# Designing a minibinder against a phage head-tail connector protein

The target was the phage gp6-like head-tail connector protein from Enterobacterales.

Target sequence: MLTKEQVKHHCNIEPDFTEDDNWIENSIKAAARYVETWTRRRLYEKADDPLYMADPDALLYGEDVEMAMLMLIAHWYTNRETVSTGSTTSALAFSTEALLQPYRIYGL

Starting binder sequence: DGEYIRRVRRALEAALGPINGRLFLDLYLRLRAEQAEAERLARTDPAYRTEPAREERAIRREVIRNMEGVFARFLQ

This is the structural model for those sequences.
Amino acid sequence: MLTKEQVKHHCNIEPDFTEDDNWIENSIKAAARYVETWTRRRLYEKADDPLYMADPDALLYGEDVEMAMLMLIAHWYTNRETVSTGSTTSALAFSTEALLQPYRIYGL
Amino acid sequence: DGEYIRRVRRALEAALGPINGRLFLDLYLRLRAEQAEAERLARTDPAYRTEPAREERAIRREVIRNMEGVFARFLQ
Repeated sequence: MLTKEQVKHHCNIEPDFTEDDNWIENSIKAAARYVETWTRRRLYEKADDPLYMADPDALLYGEDVEMAMLMLIAHWYTNRETVSTGSTTSALAFSTEALLQPYRIYGL
Repeated sequence: DGEYIRRVRRALEAALGPINGRLFLDLYLRLRAEQAEAERLARTDPAYRTEPAREERAIRREVIRNMEGVFARFLQ
């Protein structure tokens, strides 16, 4: 799962700047929920988790999920005090969906 | 090649911003390398030919293809 340190690194936040720590932690949770909602899967960190092994709709945390979450968080961080434009929001959607699409459960 | 990658980098940064543009491109390059290595190992190593390993390669290939579609869209 993403750490505050990873988020700070990718958002160019100094490691010892802690004023946004609560926001970062909440954003990691929100990004995880976004991934779960969009893919319609429950996200797990480890392949040997008994709950993962029992869940036919499980999604294992990997590099592609991690990057989709980082992109969401970086977008939210950059735009936390401004209104995002429609073109930037659409580009984010296309790009995150490219990473997550193979995992998405579609209705039968 | 280097000119194509520079064009892609510029297009991604224009569309997604410099942070996310860089993240997306760096992941793409890493996934390409991982896919090439996994395919190489699968030719000779049974551990890389199991059903889960085959599925992982197939999913990674699909992600790579989707990412290349994003490049094509933003290079217009």

All structures and binding effects described here were predicted by computation rather than measured.

## The contact faces of binder helices 2 and 3

Trial 1 made N66W and M67V in helix 3 and was predicted to weaken binding greatly. Binder N66 had hydrogen-bonded to target Q101 and the backbone of A98, while binder M67 had rested on target L99. Tryptophan probably could not reproduce those bonds, but the variant had no reliable bound structure to show which change mattered.

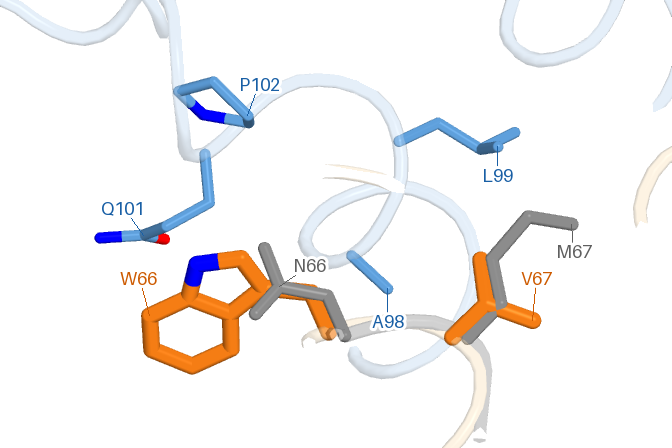
N66W and M67V beside target A98, L99 and Q101, with old side chains gray, new ones orange and target residues blue. Throughout, dashed lines are the polar contacts of just the one model drawn; the text counts only contacts that most of the models share.

For trial 2, F24H and E34H in helix 2, the predicted effect was negative. Binder F24 had lain against target M71, S95 and L99, and binder E34 near the similarly charged target E63. The new placement was uncertain, but putting polar histidine on a largely nonpolar patch may have outweighed any relief of repulsion.

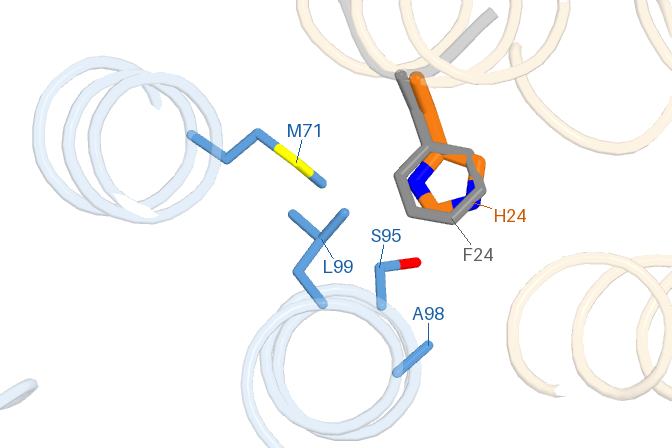
F24H beside target M71, S95 and L99.

Trial 3 combined T44H in helix 2 with V63A in helix 3, and predicted binding weakened. Binder position 44 made no lasting contact with either side chain. Binder V63 had fitted against target L99 and P102, whereas alanine only grazed A98 and P102, suggesting that it left the site underfilled.

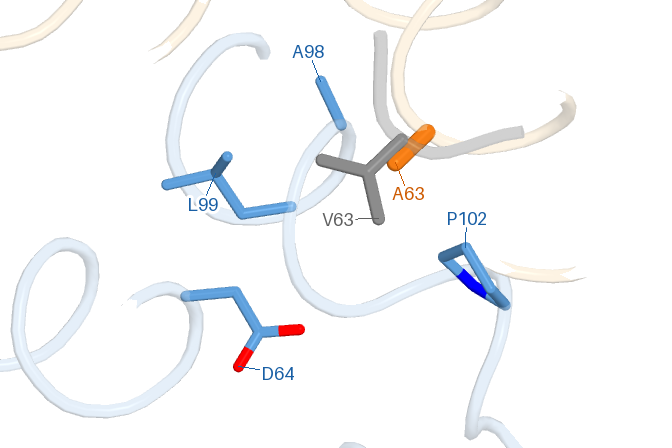
V63A beside target A98, L99 and P102.

In trial 4, F24Y and E62A left predicted binding essentially unchanged. Tyrosine kept the ring's contacts with target M71, S95 and L99, and alanine, in helix 3, still reached target P102. The starting design remained the current lead.

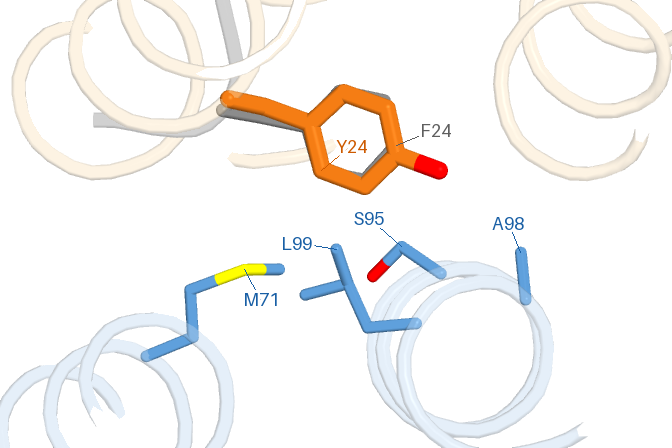
F24Y among target M71, S95 and L99.

## The surfaces around target M71 and A98

Trial 5 introduced I19A and N20L early in helix 2 and was predicted to strengthen binding. Binder A19 settled against target H10, which isoleucine had only brushed. Binder L20 gave up asparagine's hydrogen bond to the target M71 backbone and instead met target H10 and M67. Closer packing may have repaid the lost bond, and both changes passed into the current lead.

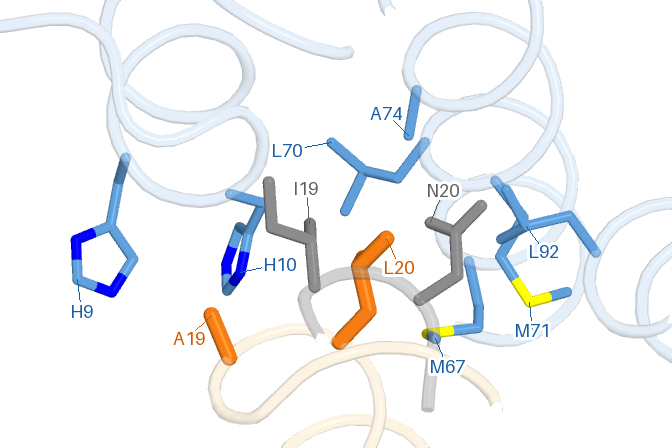
I19A and N20L near target H10, M67 and M71.

The predicted effect of trial 6, L16S and N66F, was strongly negative. Binder L16, in helix 1, had covered target A91 and L92. Serine offered less nonpolar surface, and phenylalanine could not form the side-chain hydrogen bonds of binder N66. Either loss might explain why no dependable complex emerged.

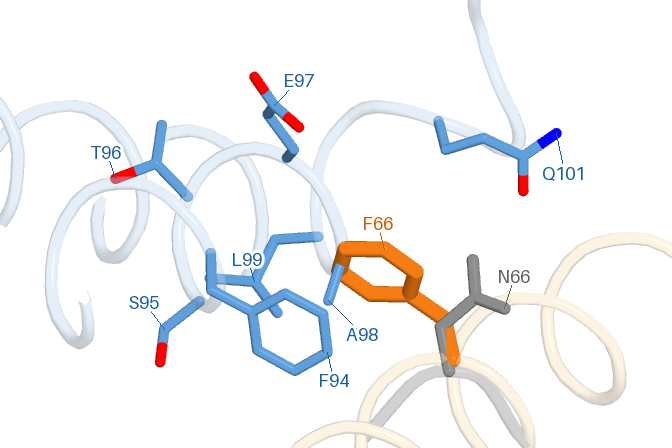
N66F, overlaid on the earlier design's pose, near target A98 and Q101.

With L20R and E62I, trial 7 was predicted to weaken binding sharply. The binder's position became uncertain. Arginine may have brought a poorly accommodated charge to where leucine had met target H10 and M67, although the isoleucine near target P102 could also have contributed.

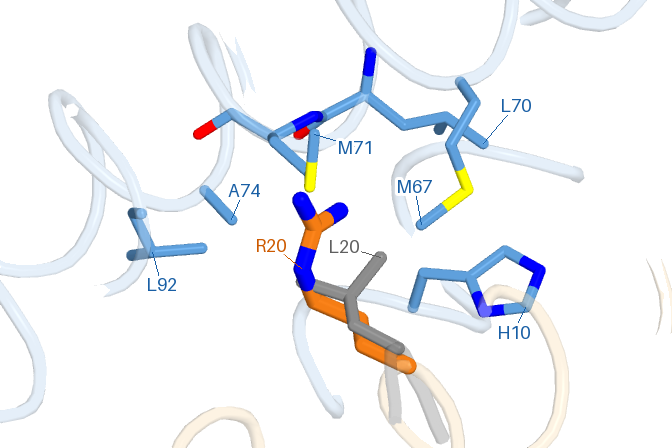
L20R, overlaid on the earlier design's pose, near target H10, M67 and M71.

Trial 8 made F24S alone, with a large negative predicted effect. In the current lead, this ring spanned target M67, M71, S95 and L99; with serine, the binder could not be placed reliably. This isolated change suggested that a large nonpolar side chain here anchored the interface.

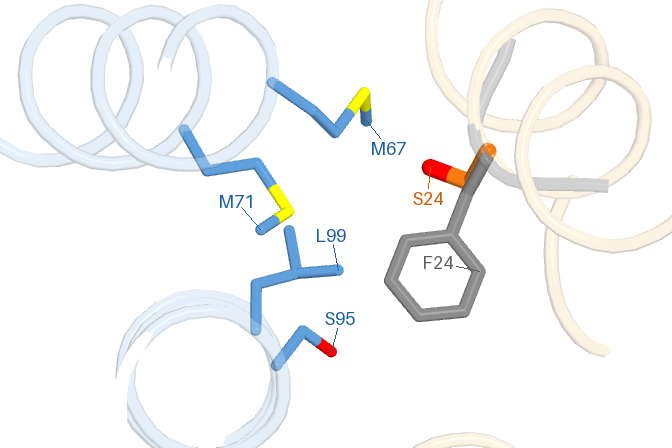
F24S, overlaid on the earlier design's pose, among target M67, M71, S95 and L99.

Trial 9 paired E62W with N66M, and predicted binding fell steeply. No trustworthy arrangement was found. Methionine lacked the amide that had bonded to target A98 and Q101, and tryptophan may have crowded target P102, but their effects could not be separated.

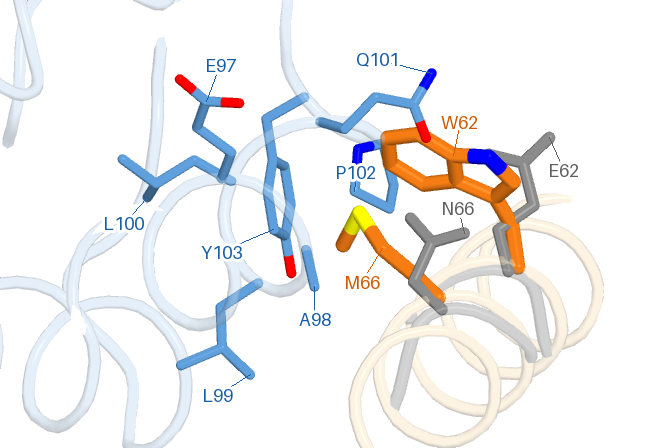
E62W and N66M, overlaid on the earlier design's pose, near target A98, Q101 and P102.

## The region around target D64 and L99

Trial 10, the single helix 2 change L27Y, was predicted to strengthen binding greatly. Leucine had touched target E63 and M67. Tyrosine kept both contacts, reached target L99 and hydrogen-bonded to the side chain and backbone of target D64. A ring tipped with a hydroxyl apparently suited this boundary between nonpolar and acidic surface. Binder L20 also shifted from target H10 onto M71, A74 and H75. Y27 joined the current lead.

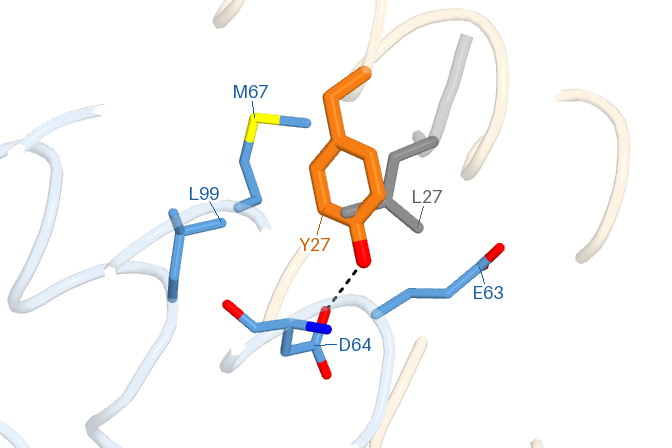
L27Y among target E63, D64, M67 and L99.

In trial 11, F24Y and E62I had a strongly negative predicted effect. Binder Y24 lost the ring's contact with target L99, binder I62 left target P102 and only skimmed Q101, and binder F74 parted from target F94. Because F24Y had been tolerated in trial 4, the cost may have come from isoleucine or from tyrosine's altered surroundings, which now included binder Y27.

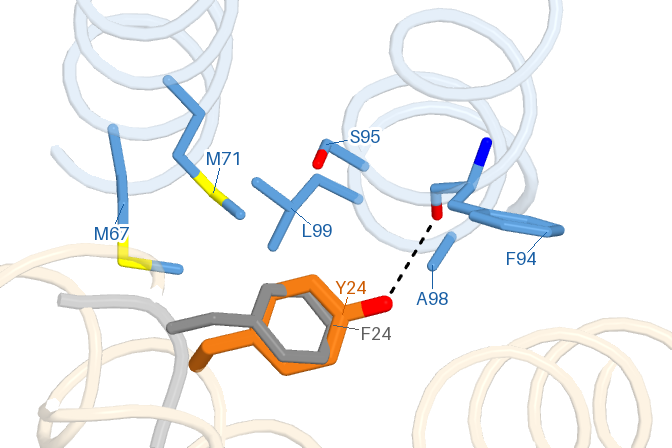
F24Y near target M71, S95 and L99.

Trial 12 combined the reversion L20N with E56R in helix 3, and the predicted effect was positive. Binder N20 hydrogen-bonded to target H10 and the M71 backbone. Binder R56 formed a salt bridge with target D64, whereas glutamate had made no stable contact. Either set of polar interactions could have supplied the gain, and both changes entered the current lead.

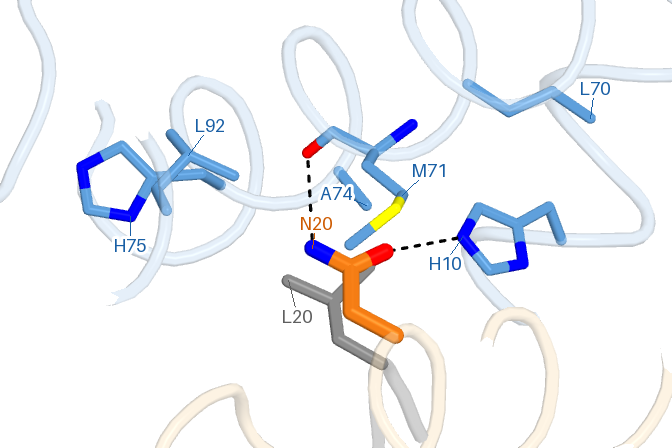
L20N beside target H10, M71, A74 and H75.

F24K and V63N, in trial 13, were predicted to weaken binding severely, leaving no credible bound structure. Both original side chains had pressed against target L99, so charged and polar replacements were probably too costly to bury there.

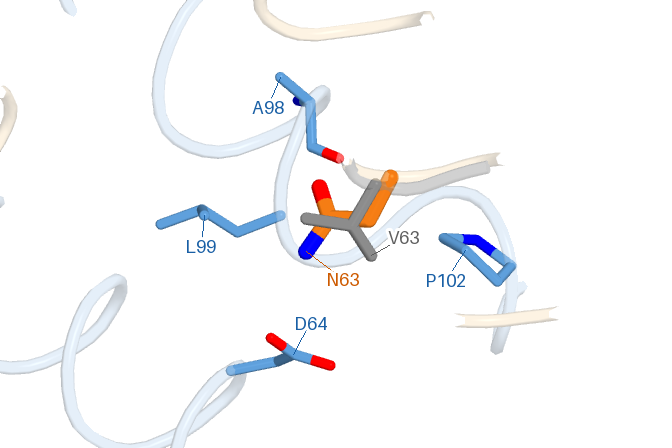
V63N, overlaid on the earlier design's pose, near target L99 and P102.

Trial 14 made L23T and V63F, and the predicted effect was strongly negative. In helix 2, threonine retained leucine's contacts with target H10 and M67 but lost target L70. Phenylalanine added contacts with target D64 and Y103, yet the hydrogen bonds from binder Y27 to D64 disappeared. The bulkier ring may have gained packing by disturbing a more valuable interaction.

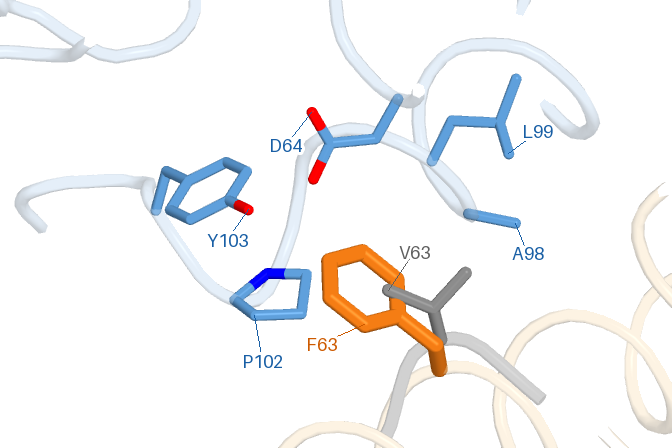
V63F among target D64, L99, P102 and Y103.

## The rim at target E63, P102 and F94

The predicted effect of R30N and E62N in trial 15 was roughly neutral, and neither was kept. Binder R30, in helix 2, had formed a salt bridge with target E63, and binder E62 had leaned on target P102. The asparagines scarcely reached those partners, suggesting that these contacts contributed little.

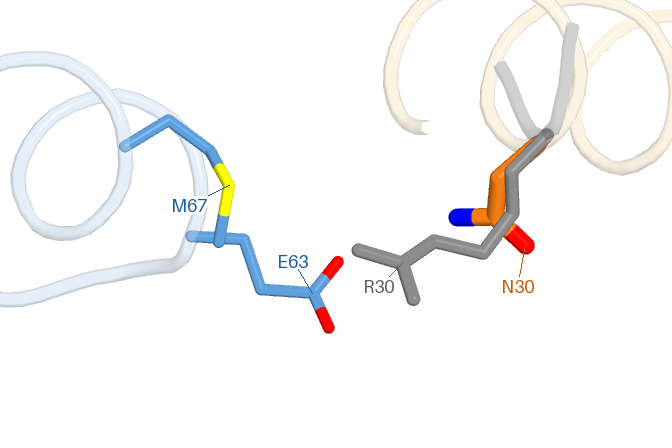
R30N beside target E63 and M67.

Trial 16 brought together A15L in helix 1 and E62W, and was predicted to weaken binding greatly. Binder A15 had lightly touched target A91, and binder E62 had met target P102. Either larger replacement might have caused crowding, though the modelled complex was too uncertain to tell.

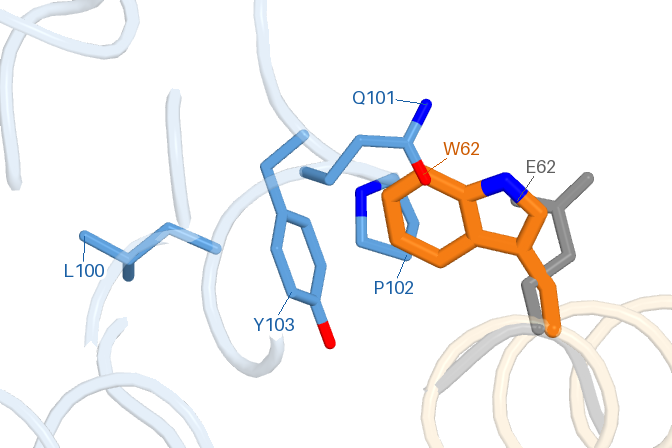
E62W, overlaid on the earlier design's pose, near target Q101, P102 and Y103.

In trial 17, the helix 3 changes N66H and V70L weakened predicted binding. Leucine sat more fully against target F94 and S95 than valine had. Histidine still touched target A98 and Q101 but formed no hydrogen bonds to them, a loss the extra packing seemingly did not offset.

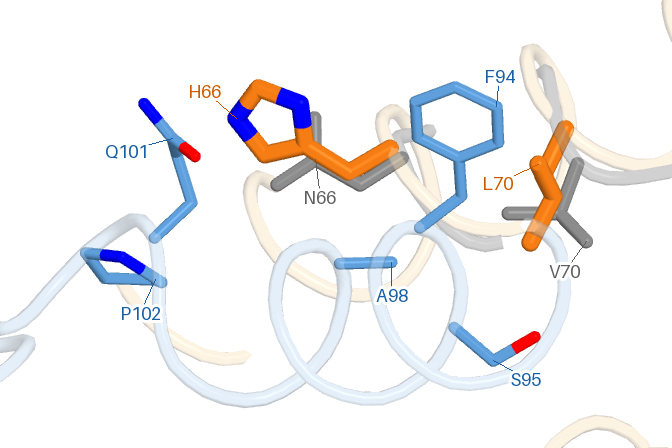
N66H and V70L near target F94, S95, A98 and Q101.

Trial 18, R73L in helix 3, made no appreciable difference to predicted binding and was not retained. Both side chains lay against target F94, implying that this contact did not need arginine's charge.

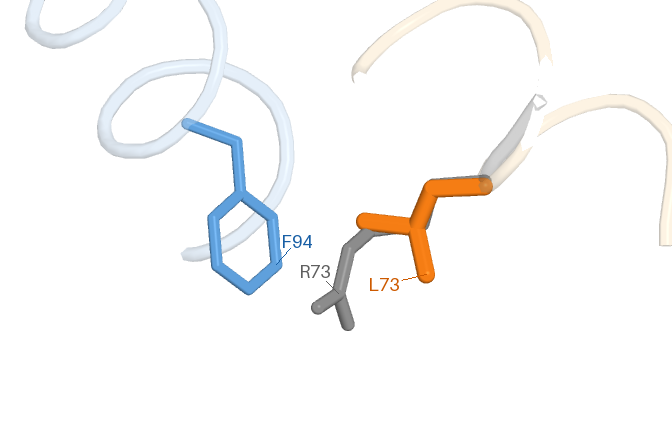
R73L beside target F94.

## The whole interface

The best design came from trial 12. It differed from the start by I19A, L27Y and E56R, and was predicted to bind much more strongly, through a confidently modelled interface.

Final binder sequence: DGEYIRRVRRALEAALGPANGRLFLDYYLRLRAEQAEAERLARTDPAYRTEPARERRAIRREVIRNMEGVFARFLQ

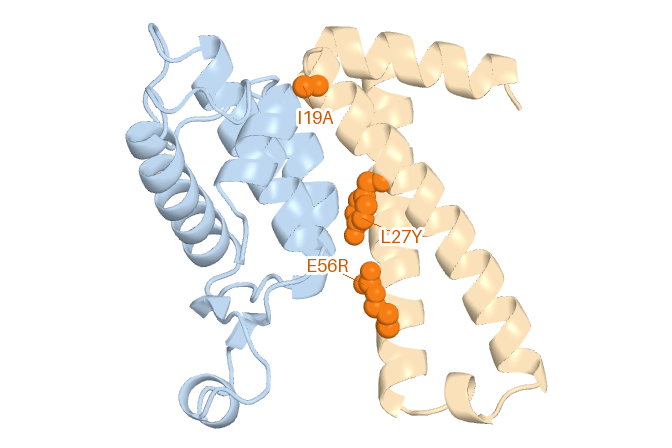
The final complex, with the target pale blue, the binder pale orange and side chains that differ from the start as orange spheres.

The predictions favored a nonpolar core over target M67, M71 and L99, with phenylalanine at binder position 24 and medium-sized valine at 63, flanked by leucines at 16 and 23. The clearest gain came from tyrosine at 27, which combined packing with hydrogen bonds to target D64.

Around that core, they favored matched polar groups: binder N66 facing target A98 and Q101, binder N20 facing target H10 and M71, and binder R56 facing target D64. Binder positions 30 and 73 appeared more permissive, and 62 accepted alanine or asparagine.

The predictions disfavored small or charged residues and histidine at binder position 24, smaller, bulkier or polar residues at 63, isoleucine or tryptophan at 62, and every tested replacement of N66. Only F24S, L27Y and R73L were tried alone, so the other preferences remained inferences from paired changes.